Nanobody substitutions at the surface of NusB

The target is the transcription antitermination protein NusB from Gammaproteobacteria: MPSGGWLIGIPLNTLIFYFGFRLRRIRTITPMAKSPRGKRTETRRATLQALYQWQITKQDPKDIKFPEAWEFLPMDGNYFRELLREIPNCIAQLDTQLAPILDRPMNQINPVERAILWIGAYELIFRPDIPRRVAINEAVELAKTFGAEQSHKYINGVLDKMAINESIPHRT

The starting binder is a 115-residue nanobody (VHH): QVQLVESGGGLVQAGGSLRLSCAASGFTVSAFVNYWYRQAPGKEREWVAAIFPSGSRTEYADSVKGRFTISRDNAKNTVYLQMNSLKPEDTAVYYCYVRLRGNYWGQGTQVTVSA

This is the structural model for those sequences.
């Protein structure tokens, strides 16, 4: 293992396996995965992993060291750094705007669903350059891949309501 | 409980500078996105600038980019708008705004830029 690759006492490859990601494994990378939208999809998957780890271990996502294998994933590096910087700092705002839409308190949402809601809400509120349908669809796909059996329906319902309520405060 | 109080407005000649302040209470400015808006006579209120909780992400309307700078002092729980190279078109009432559970606006501060 490279020196300095261990930040939370859990090896980064163990963290990857815990989330079900494949570290350093050569996968068939489709042309869609290398596209700008495919790169953002991979970025959201990595962000979900970091936000999940943050909830469990309390280690700030910005302090997580990522393995060299992630350099080979088709990610949008600038967007990844943005999400890891901005989402944890925006949690109070995201929770405050999500709370009236949820059917239960935020602390009763499981950590995977909560991280997906944070990513989706961040994009809906603060990334007007991302079409609302795309932001919602990407969150639903995360829920299908990583969430419990019914999670994607819940995620879809919450984020649809957020987008419809026009509670987004401004455009860039 | 939640309050936003603007200050620092006034009369200035074109090309001059002003710094607006928004003193906040009832919430922590570094935990929420803080905004400046303005409303010119006879016009709709328009967005001017935003500062995100990280402090690293700031955003500006095209009409003010390069001339205005949003910042904050977390210890004073205060948001600022530094306005340079002012134009008569910048004449407006300037408001700070935050979205919490509801929408909160300050009372506004008048900025008048004379030719």
């Amino acid at each position: 293992m490279p020196s300095g690759g261990w930040l939370i006492g859990i090896p980064l490859n163990t963290l990857i396996f815990y989330f079900g990601f494949r570290l350093r494994r050569i996968r068939t990378i489709t042309p869609m995965a290398k596209s700008p939208r495919g790169k953002r999809t991979e970025t959201r998957r990595a962000t979900l992993q970091a936000l999940y780890q943050w909830q469990i271990t309390k280690q700030d996502p910005k302090d997580i060291k990522f393995p060299e294998a992630w350099e080979f994933l088709p990610m949008d590096g600038n967007y990844f750094r943005e999400l890891l910087r901005e989402i944890p700092n925006c949690i109070a705002q995201l929770d405050t705007q999500l709370a009236p839409i949820l059917d239960r308190p935020m602390n009763q949402i499981n950590p995977v669903e909560r991280a997906i809601l944070w990513i989706g809400a961040y994009e809906l509120i603060f990334r007007p350059d991302i079409p609302r349908r795309v932001a919602i669809n990407e969150a639903v796909e995360l829920a299908k891949t990583f969430g419990a059996e019914q999670s994607h329906k819940y995620i879809n319902g919450v984020l649809d309501k957020m987008a419809i309520n026009e509670s987004i405060p401004h455009r860039t | 409980q939640v309050q936003l109080v603007e200050s620092g407005g006034g009369l200035v000649q074109a090309g001059g500078s002003l710094r607006l302040s928004c003193a906040a209470s009832g919430f922590t400015v570094s935990a929420f996105v803080n905004y400046w808006y303005r409303q010119a006579p006879g016009k709709e209120r328009e967005w001017v600038a935003a500062i995100f909780p990280s402090g690293s992400r700031t955003e500006y309307a095209d009409s003010v980019k390069g001339r205005f700078t949003i910042s904050r002092d977390n210890a004073k729980n205060t948001v600022y708008l530094q306005m340079n190279s002012l134009k008569p078109e910048d004449t407006a009432v300037y408001y700070c705004y935050v979205r919490l559970r509801g929408n909160y606006w300050g009372q506004g501060t008048q900025v008048t830029v004379s030719a």

The site is largely helical. The target's Glu82, Arg85 and Glu86 form a charged patch, followed by Asn89, Cys90, Ala92, Gln93, Thr96 and Gln97, with Tyr122 and Phe126 nearby. The binder's CDR2 faces the charged patch and Phe126, while CDR1 and CDR3 meet the stretch around Gln93. The binder also reaches the target's C-terminal tail, from Pro169 to Thr172.

Residues are numbered sequentially along each chain, not by an antibody scheme. Every structure and binding outcome here is computed, and nothing has been measured. Each candidate is made from the incumbent, the best design so far, and compared with it.

Candidate 1. F52A removes the aromatic ring from the binder's Phe52, a CDR2 residue that rests against the target's Phe126. Predicted binding is greatly reduced. The candidate cannot be placed reliably on the target, probably because a methyl group cannot replace the broad hydrophobic contact between two rings. The starting design remains the incumbent.

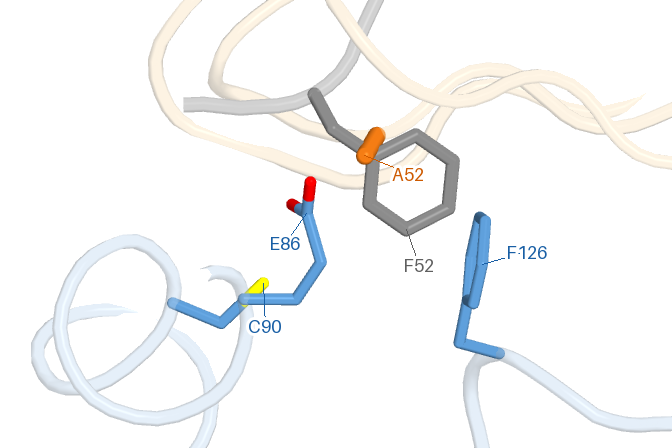
F52A beside the target's Glu86, Cys90 and Phe126, with the old side chain in gray, the new one in orange and target residues in blue. Each close-up shows one of several predicted models, with close polar atoms joined by dashes; a bond that most other predictions lack is treated as absent in the text.

Candidate 2. A31G takes the methyl group from CDR1's Ala31, which only grazes the target's Asn89, Ala92 and Gln93. The substitution is predicted to diminish binding sharply and is dropped. No dependable binding mode emerges. Such light contacts hardly explain the loss, though glycine may loosen the loop that presents the binder's Phe32 and Val33.

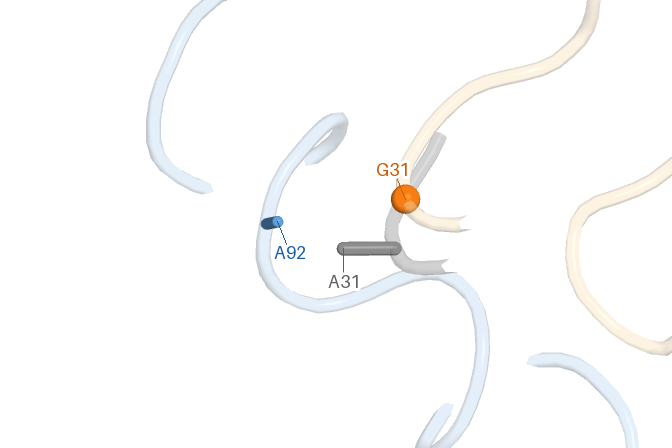
A31G with the target's Ala92.

Candidate 3. L100G strips the side chain from Leu100 in CDR3, which brushes the target's Thr96 and Gln97. This is expected to reduce affinity greatly, so the incumbent stands. The binder's placement becomes uncertain. Leucine offers little direct contact here, and its value may lie in shaping the loop between the binder's Arg99 and Arg101, both of which meet the target.

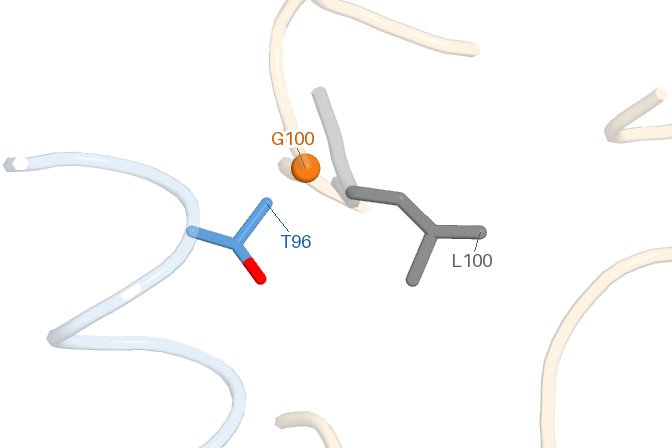
L100G with the target's Thr96.

Candidate 4. Y35L puts a branched aliphatic side chain in place of CDR1's Tyr35, which lies against His170 in the target's tail. Predicted binding falls steeply, and leucine is not kept. The complex has no trustworthy arrangement. Leucine lacks tyrosine's reach, flat face and hydroxyl, any of which could matter beside a histidine ring.

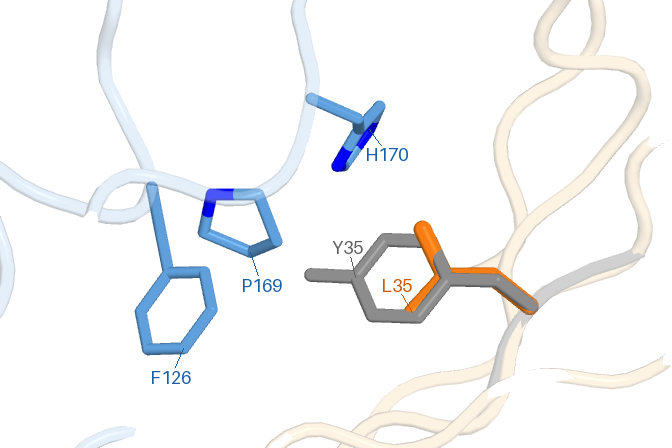
Y35L laid onto the earlier design's pose, with the target's Phe126, Pro169 and His170.

Candidate 5. P53F brings a large aromatic group to CDR2, where Pro53 sits against the target's Asn89 and Cys90. A large reduction in affinity is expected, and proline stays. The candidate finds no convincing fit. Phenylalanine may be too bulky this close to the helix, and it also gives up proline's restraint on the backbone.

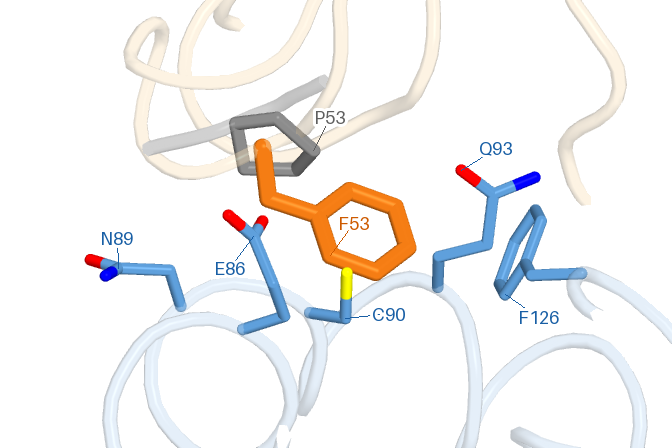
P53F laid onto the earlier design's pose, with the target's Glu86, Asn89, Cys90, Gln93 and Phe126.

Candidate 6. S54D adds a negative charge at CDR2's Ser54, which hydrogen-bonds to the target's Glu86 and touches Asn89. Binding is predicted to diminish greatly, leaving the incumbent in place. No reliable complex is obtained. Serine can donate a hydrogen bond to a carboxylate, whereas aspartate normally cannot and would probably repel Glu86.

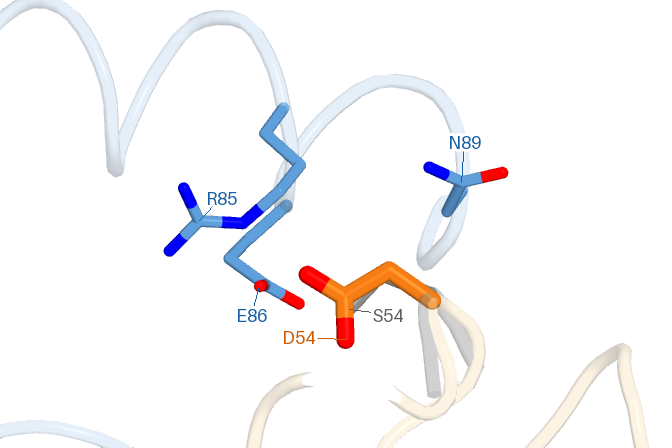
S54D laid onto the earlier design's pose, with the target's Arg85, Glu86 and Asn89.

Candidate 7. R57F replaces CDR2's Arg57, which forms a salt bridge with the target's Glu82, lies along Glu86, and hydrogen-bonds to Tyr122 and the backbone of Phe126. It also sits near the like charge of the target's Arg127. Predicted binding is much reduced, and arginine is retained. The binder's position is left in doubt. Phenylalanine supplies neither the charge nor the hydrogen bonds, a loss that apparently outweighs any relief from repulsion.

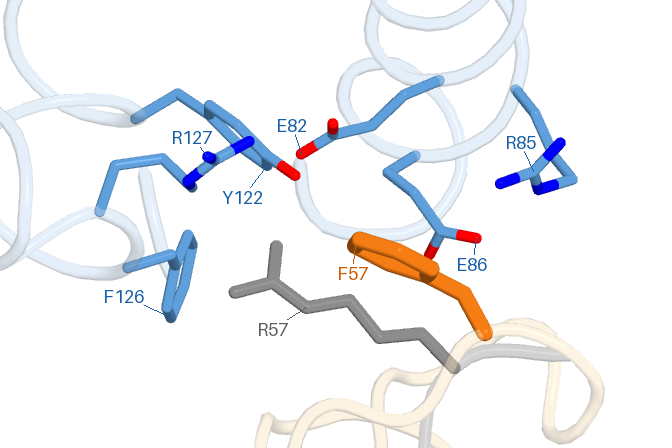
R57F with the target's Glu82, Arg85, Glu86, Tyr122, Phe126 and Arg127.

Candidate 8. Y35F removes only the hydroxyl from the binder's Tyr35, keeping the ring that meets the target's His170. The substitution is expected to reduce affinity and is set aside. The binder shifts, bringing Phe35 against the target's Pro128 and Asp129, Trp47 against Asp129, and Tyr97 against Ile168. In exchange, Phe32 leaves the target's Ala92, Phe52 leaves Phe126, and Val33 loses its backbone hydrogen bond to Gln93. The hydroxyl may help set the original orientation, although no hydrogen bond from it to the target is evident.

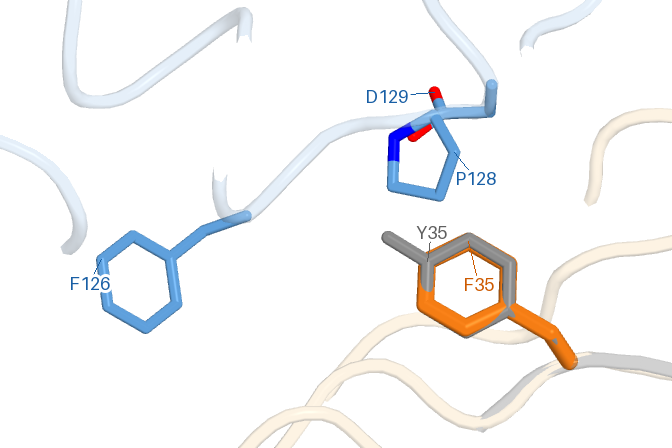
Y35F with the old binder laid onto the new pose, showing the target's Phe126, Pro128 and Asp129.

Candidate 9. S56E gives CDR2 a longer, acidic side chain in place of Ser56, which makes only glancing contact with the target's Arg85 and Glu86. This is predicted to boost binding greatly, and the candidate becomes the incumbent. Glu56 lies against Arg85, and the framework's Trp47 gains contact with the target's Arg171. The opposite charges might help, but no salt bridge appears, so fuller packing against Arg85 is the better-supported explanation.

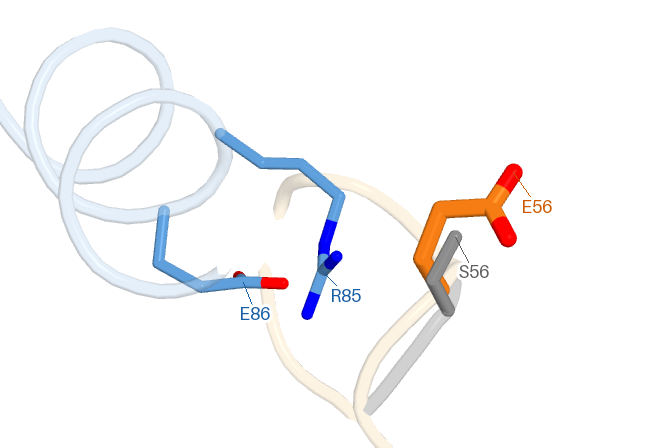
S56E with the target's Arg85 and Glu86.

Candidate 10. F52A again removes the binder ring that meets the target's Phe126, this time with Glu56 present. Predicted binding is heavily reduced, and the incumbent is unchanged. Once more there is no credible placement, which suggests that the gain at position 56 cannot make up for the missing aromatic contact.

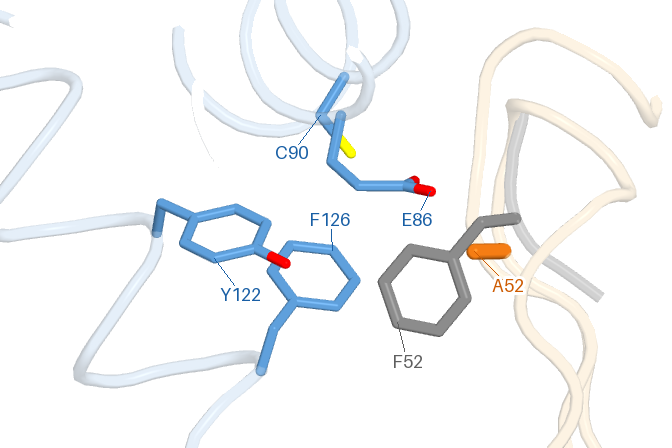
F52A with the target's Glu86, Cys90, Tyr122 and Phe126.

Candidate 11. F52N puts a polar amide in place of the same ring beside the target's Phe126. Affinity is expected to drop sharply, so Phe52 stays. This complex is also poorly defined. Asparagine is larger than alanine but offers little nonpolar surface, and together the two results point to a need for hydrophobic bulk.

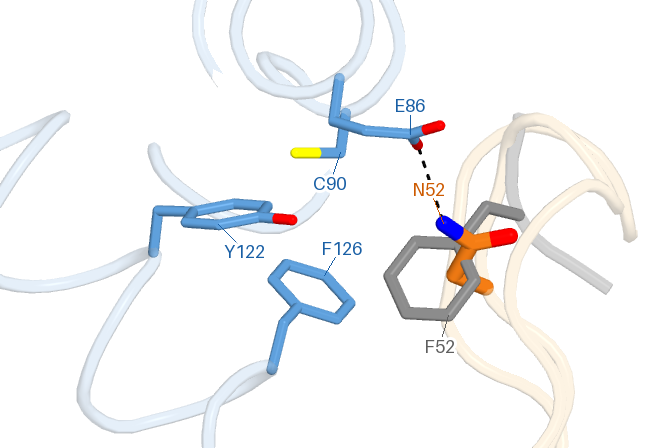
F52N with the target's Glu86, Cys90, Tyr122 and Phe126.

Candidate 12. L100G is applied to the Glu56 incumbent, whose Leu100 skims the target's Thr96 and Gln97. Predicted binding is reduced, and leucine is kept. This time the binder holds a pose, with Gly100 still lightly touching both residues and Phe32 gaining contact with Thr96. The contacts do not account for the decline, which again could reflect a more flexible CDR3.

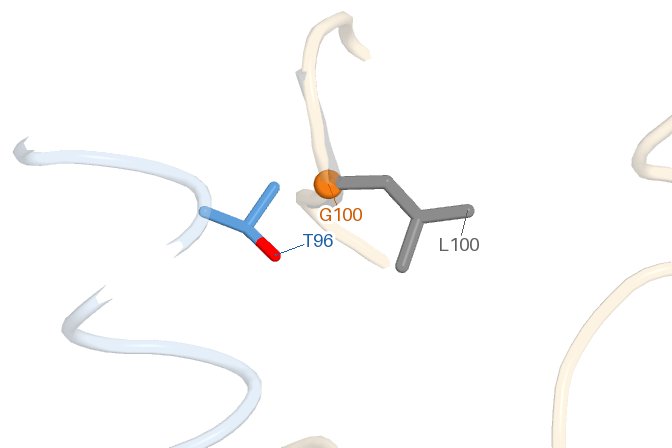
L100G with the target's Thr96.

Candidate 13. P53R introduces a long, positively charged side chain where the binder's Pro53 meets the target's Asn89 and Cys90. It is predicted to diminish binding severely and is discarded. No clear binding mode remains. As with phenylalanine, crowding against the helix or loss of the proline's loop geometry could be responsible.

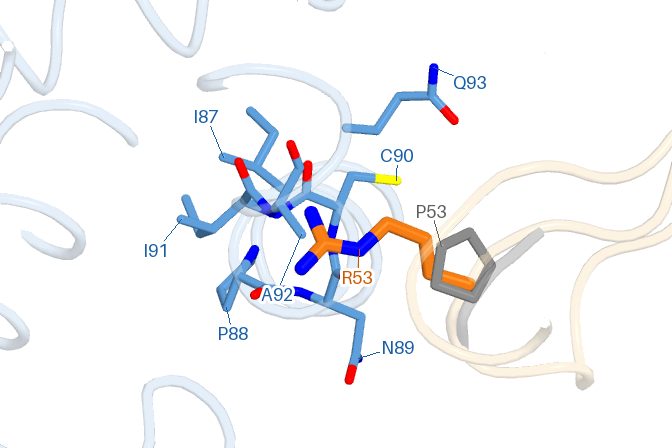
P53R laid onto the earlier design's pose, with target residues Ile87 through Gln93.

Candidate 14. Y97L shortens Tyr97, which lies at the base of CDR3 and touches the target's Pro169. Predicted binding is greatly reduced, so tyrosine remains. Leu97 makes no consistent contact with the target, while the binder's Tyr35 loses His170 and its Arg101 loses Thr96. Because the effects spread beyond the substituted residue, tyrosine may support the surrounding binding surface as well as reach the tail.

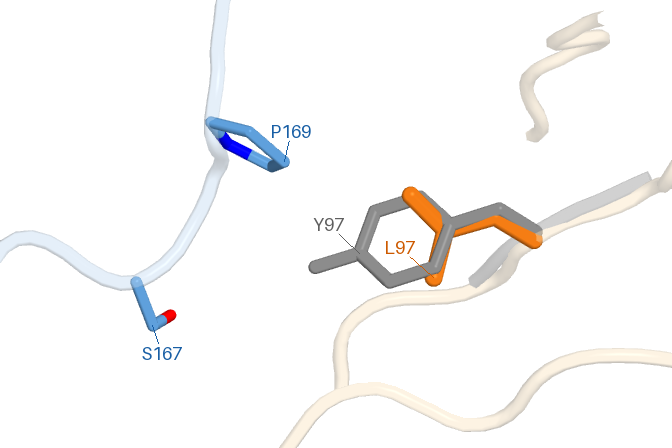
Y97L with the target's Ser167 and Pro169.

Candidate 15. Y35N exchanges the binder's tyrosine beside the target's His170 for a small amide. The change is expected to reduce affinity and is not carried forward. Asn35 only grazes the target's Arg171, and Tyr97 loses Pro169, although Val33 gains packing against Gln93. A short polar group seems unable to fill the space that tyrosine occupies next to the tail.

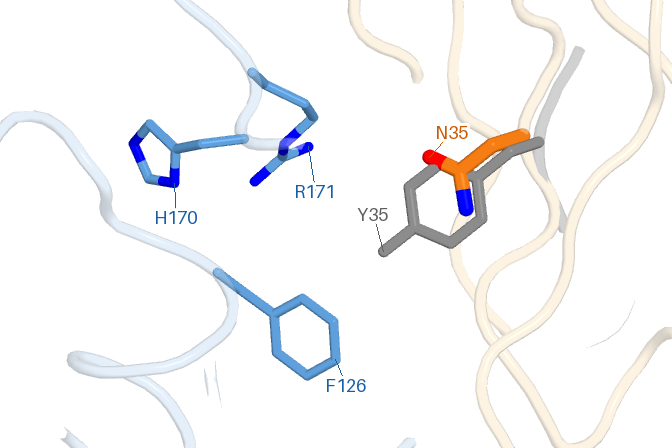
Y35N with the target's Phe126, His170 and Arg171.

Candidate 16. Y35H offers a smaller, polar aromatic ring in place of Tyr35, again opposite the target's His170. Predicted binding is reduced, and the incumbent holds. His35 makes only faint contact with His170, and Trp47 loses the target's Arg171, while Val33 gains packing against Gln93. Taken with leucine, phenylalanine and asparagine, this suggests that the position benefits from tyrosine's full length, ring and hydroxyl together.

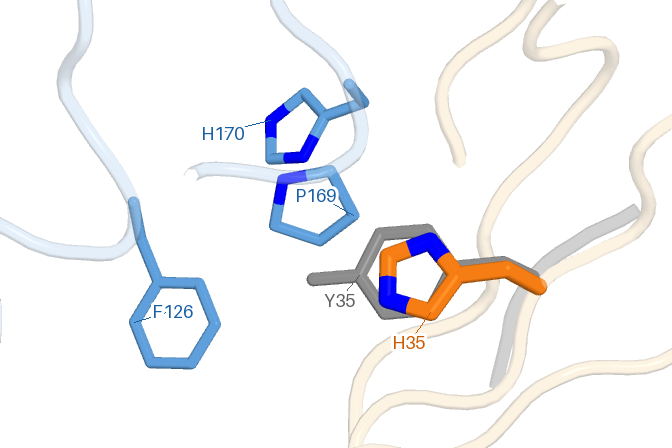
Y35H with the target's Phe126, Pro169 and His170.

Candidate 17. E56V replaces the binder's Glu56, which rests against the target's Arg85, with a compact, uncharged side chain. The substitution is expected to enhance affinity, and this candidate becomes the incumbent. Val56 keeps the Arg85 contact, Trp47 gains the target's Thr172, and Tyr97 loses Pro169. A negative charge is evidently unnecessary here. Valine may suit the nonpolar stem of arginine while avoiding an acid near the target's Glu86.

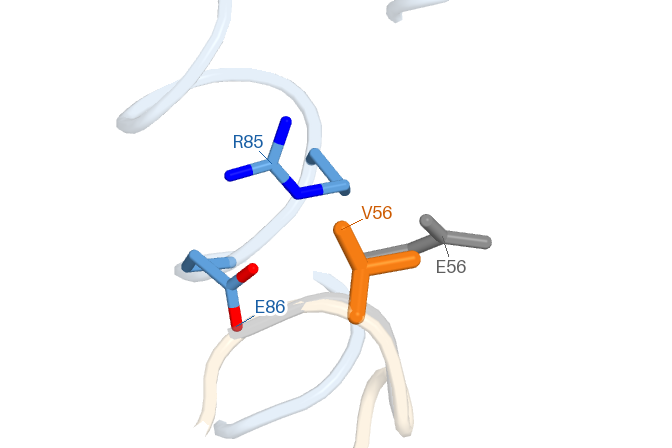
E56V with the target's Arg85 and Glu86.

Candidate 18. P53Q places a flexible, neutral amide where the binder's Pro53 contacts the target's Asn89 and Cys90. Predicted binding drops sharply, and the Val56 incumbent stands. The candidate cannot be positioned with confidence. Aromatic, charged and neutral polar replacements have now fared alike, but all are larger than proline, so crowding cannot be separated from lost rigidity.

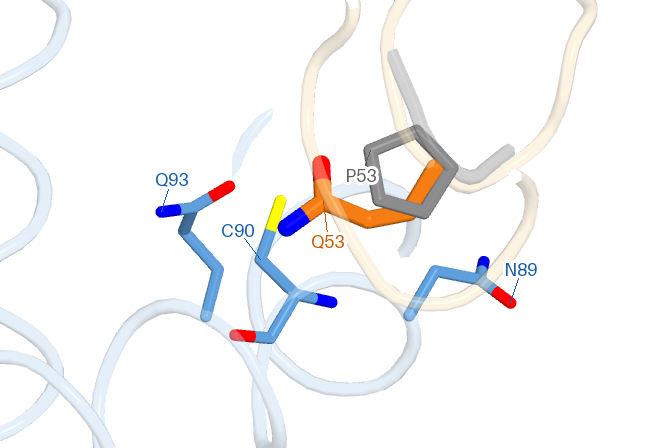
P53Q laid onto the earlier design's pose, with the target's Asn89, Cys90 and Gln93.

The best design overall is candidate 17: QVQLVESGGGLVQAGGSLRLSCAASGFTVSAFVNYWYRQAPGKEREWVAAIFPSGVRTEYADSVKGRFTISRDNAKNTVYLQMNSLKPEDTAVYYCYVRLRGNYWGQGTQVTVSA

It differs from the start only by S56V, reached by way of glutamate. Its predicted binding is greatly improved over the starting design, and its interface is modelled with confidence.

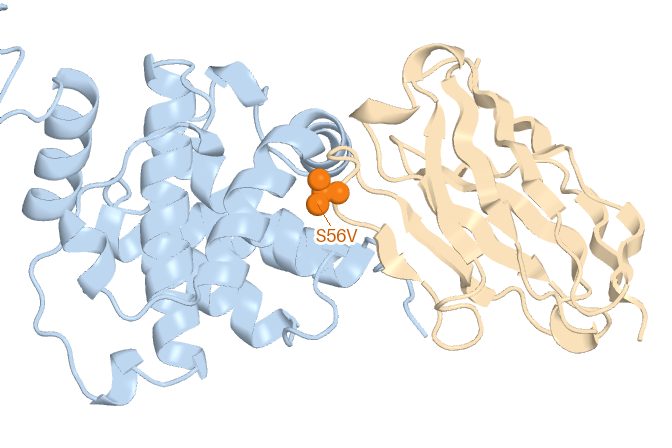
The whole final complex, with the target in pale blue, the binder in pale orange and the changed side chain, Val56, as orange spheres.

Against this target, the predictions favor a closely fitted CDR2. They favor an aromatic Phe52 against the target's Phe126, a compact and rigid Pro53 against Asn89 and Cys90, and a small hydrogen-bond donor, Ser54, for Glu86. Arg57 provides the positive charge for the target's Glu82 and the hydrogen bonds to Tyr122 and the Phe126 backbone. Position 56 does best with a side chain that packs against the target's Arg85, with valine preferred to glutamate and glutamate to serine.

Along the target's helix, the binder's Val33 and Arg99 make backbone hydrogen bonds to Gln93, Phe32 covers Ala92, Gln93 and Thr96, and Arg101 meets Thr96 and Pro100. The framework's Trp47 holds the tail at Arg171 and Thr172. These binder positions are never varied, so their side-chain preferences remain open.

The predictions also favor keeping the binder's Tyr35 and Tyr97, even though neither is a firm contact in the final complex. They weigh against glycine at 31 or 100, small residues at 52, larger ones at 53, an acid at 54 and a nonpolar ring at 57. A residue that makes little contact with NusB can still be costly to replace.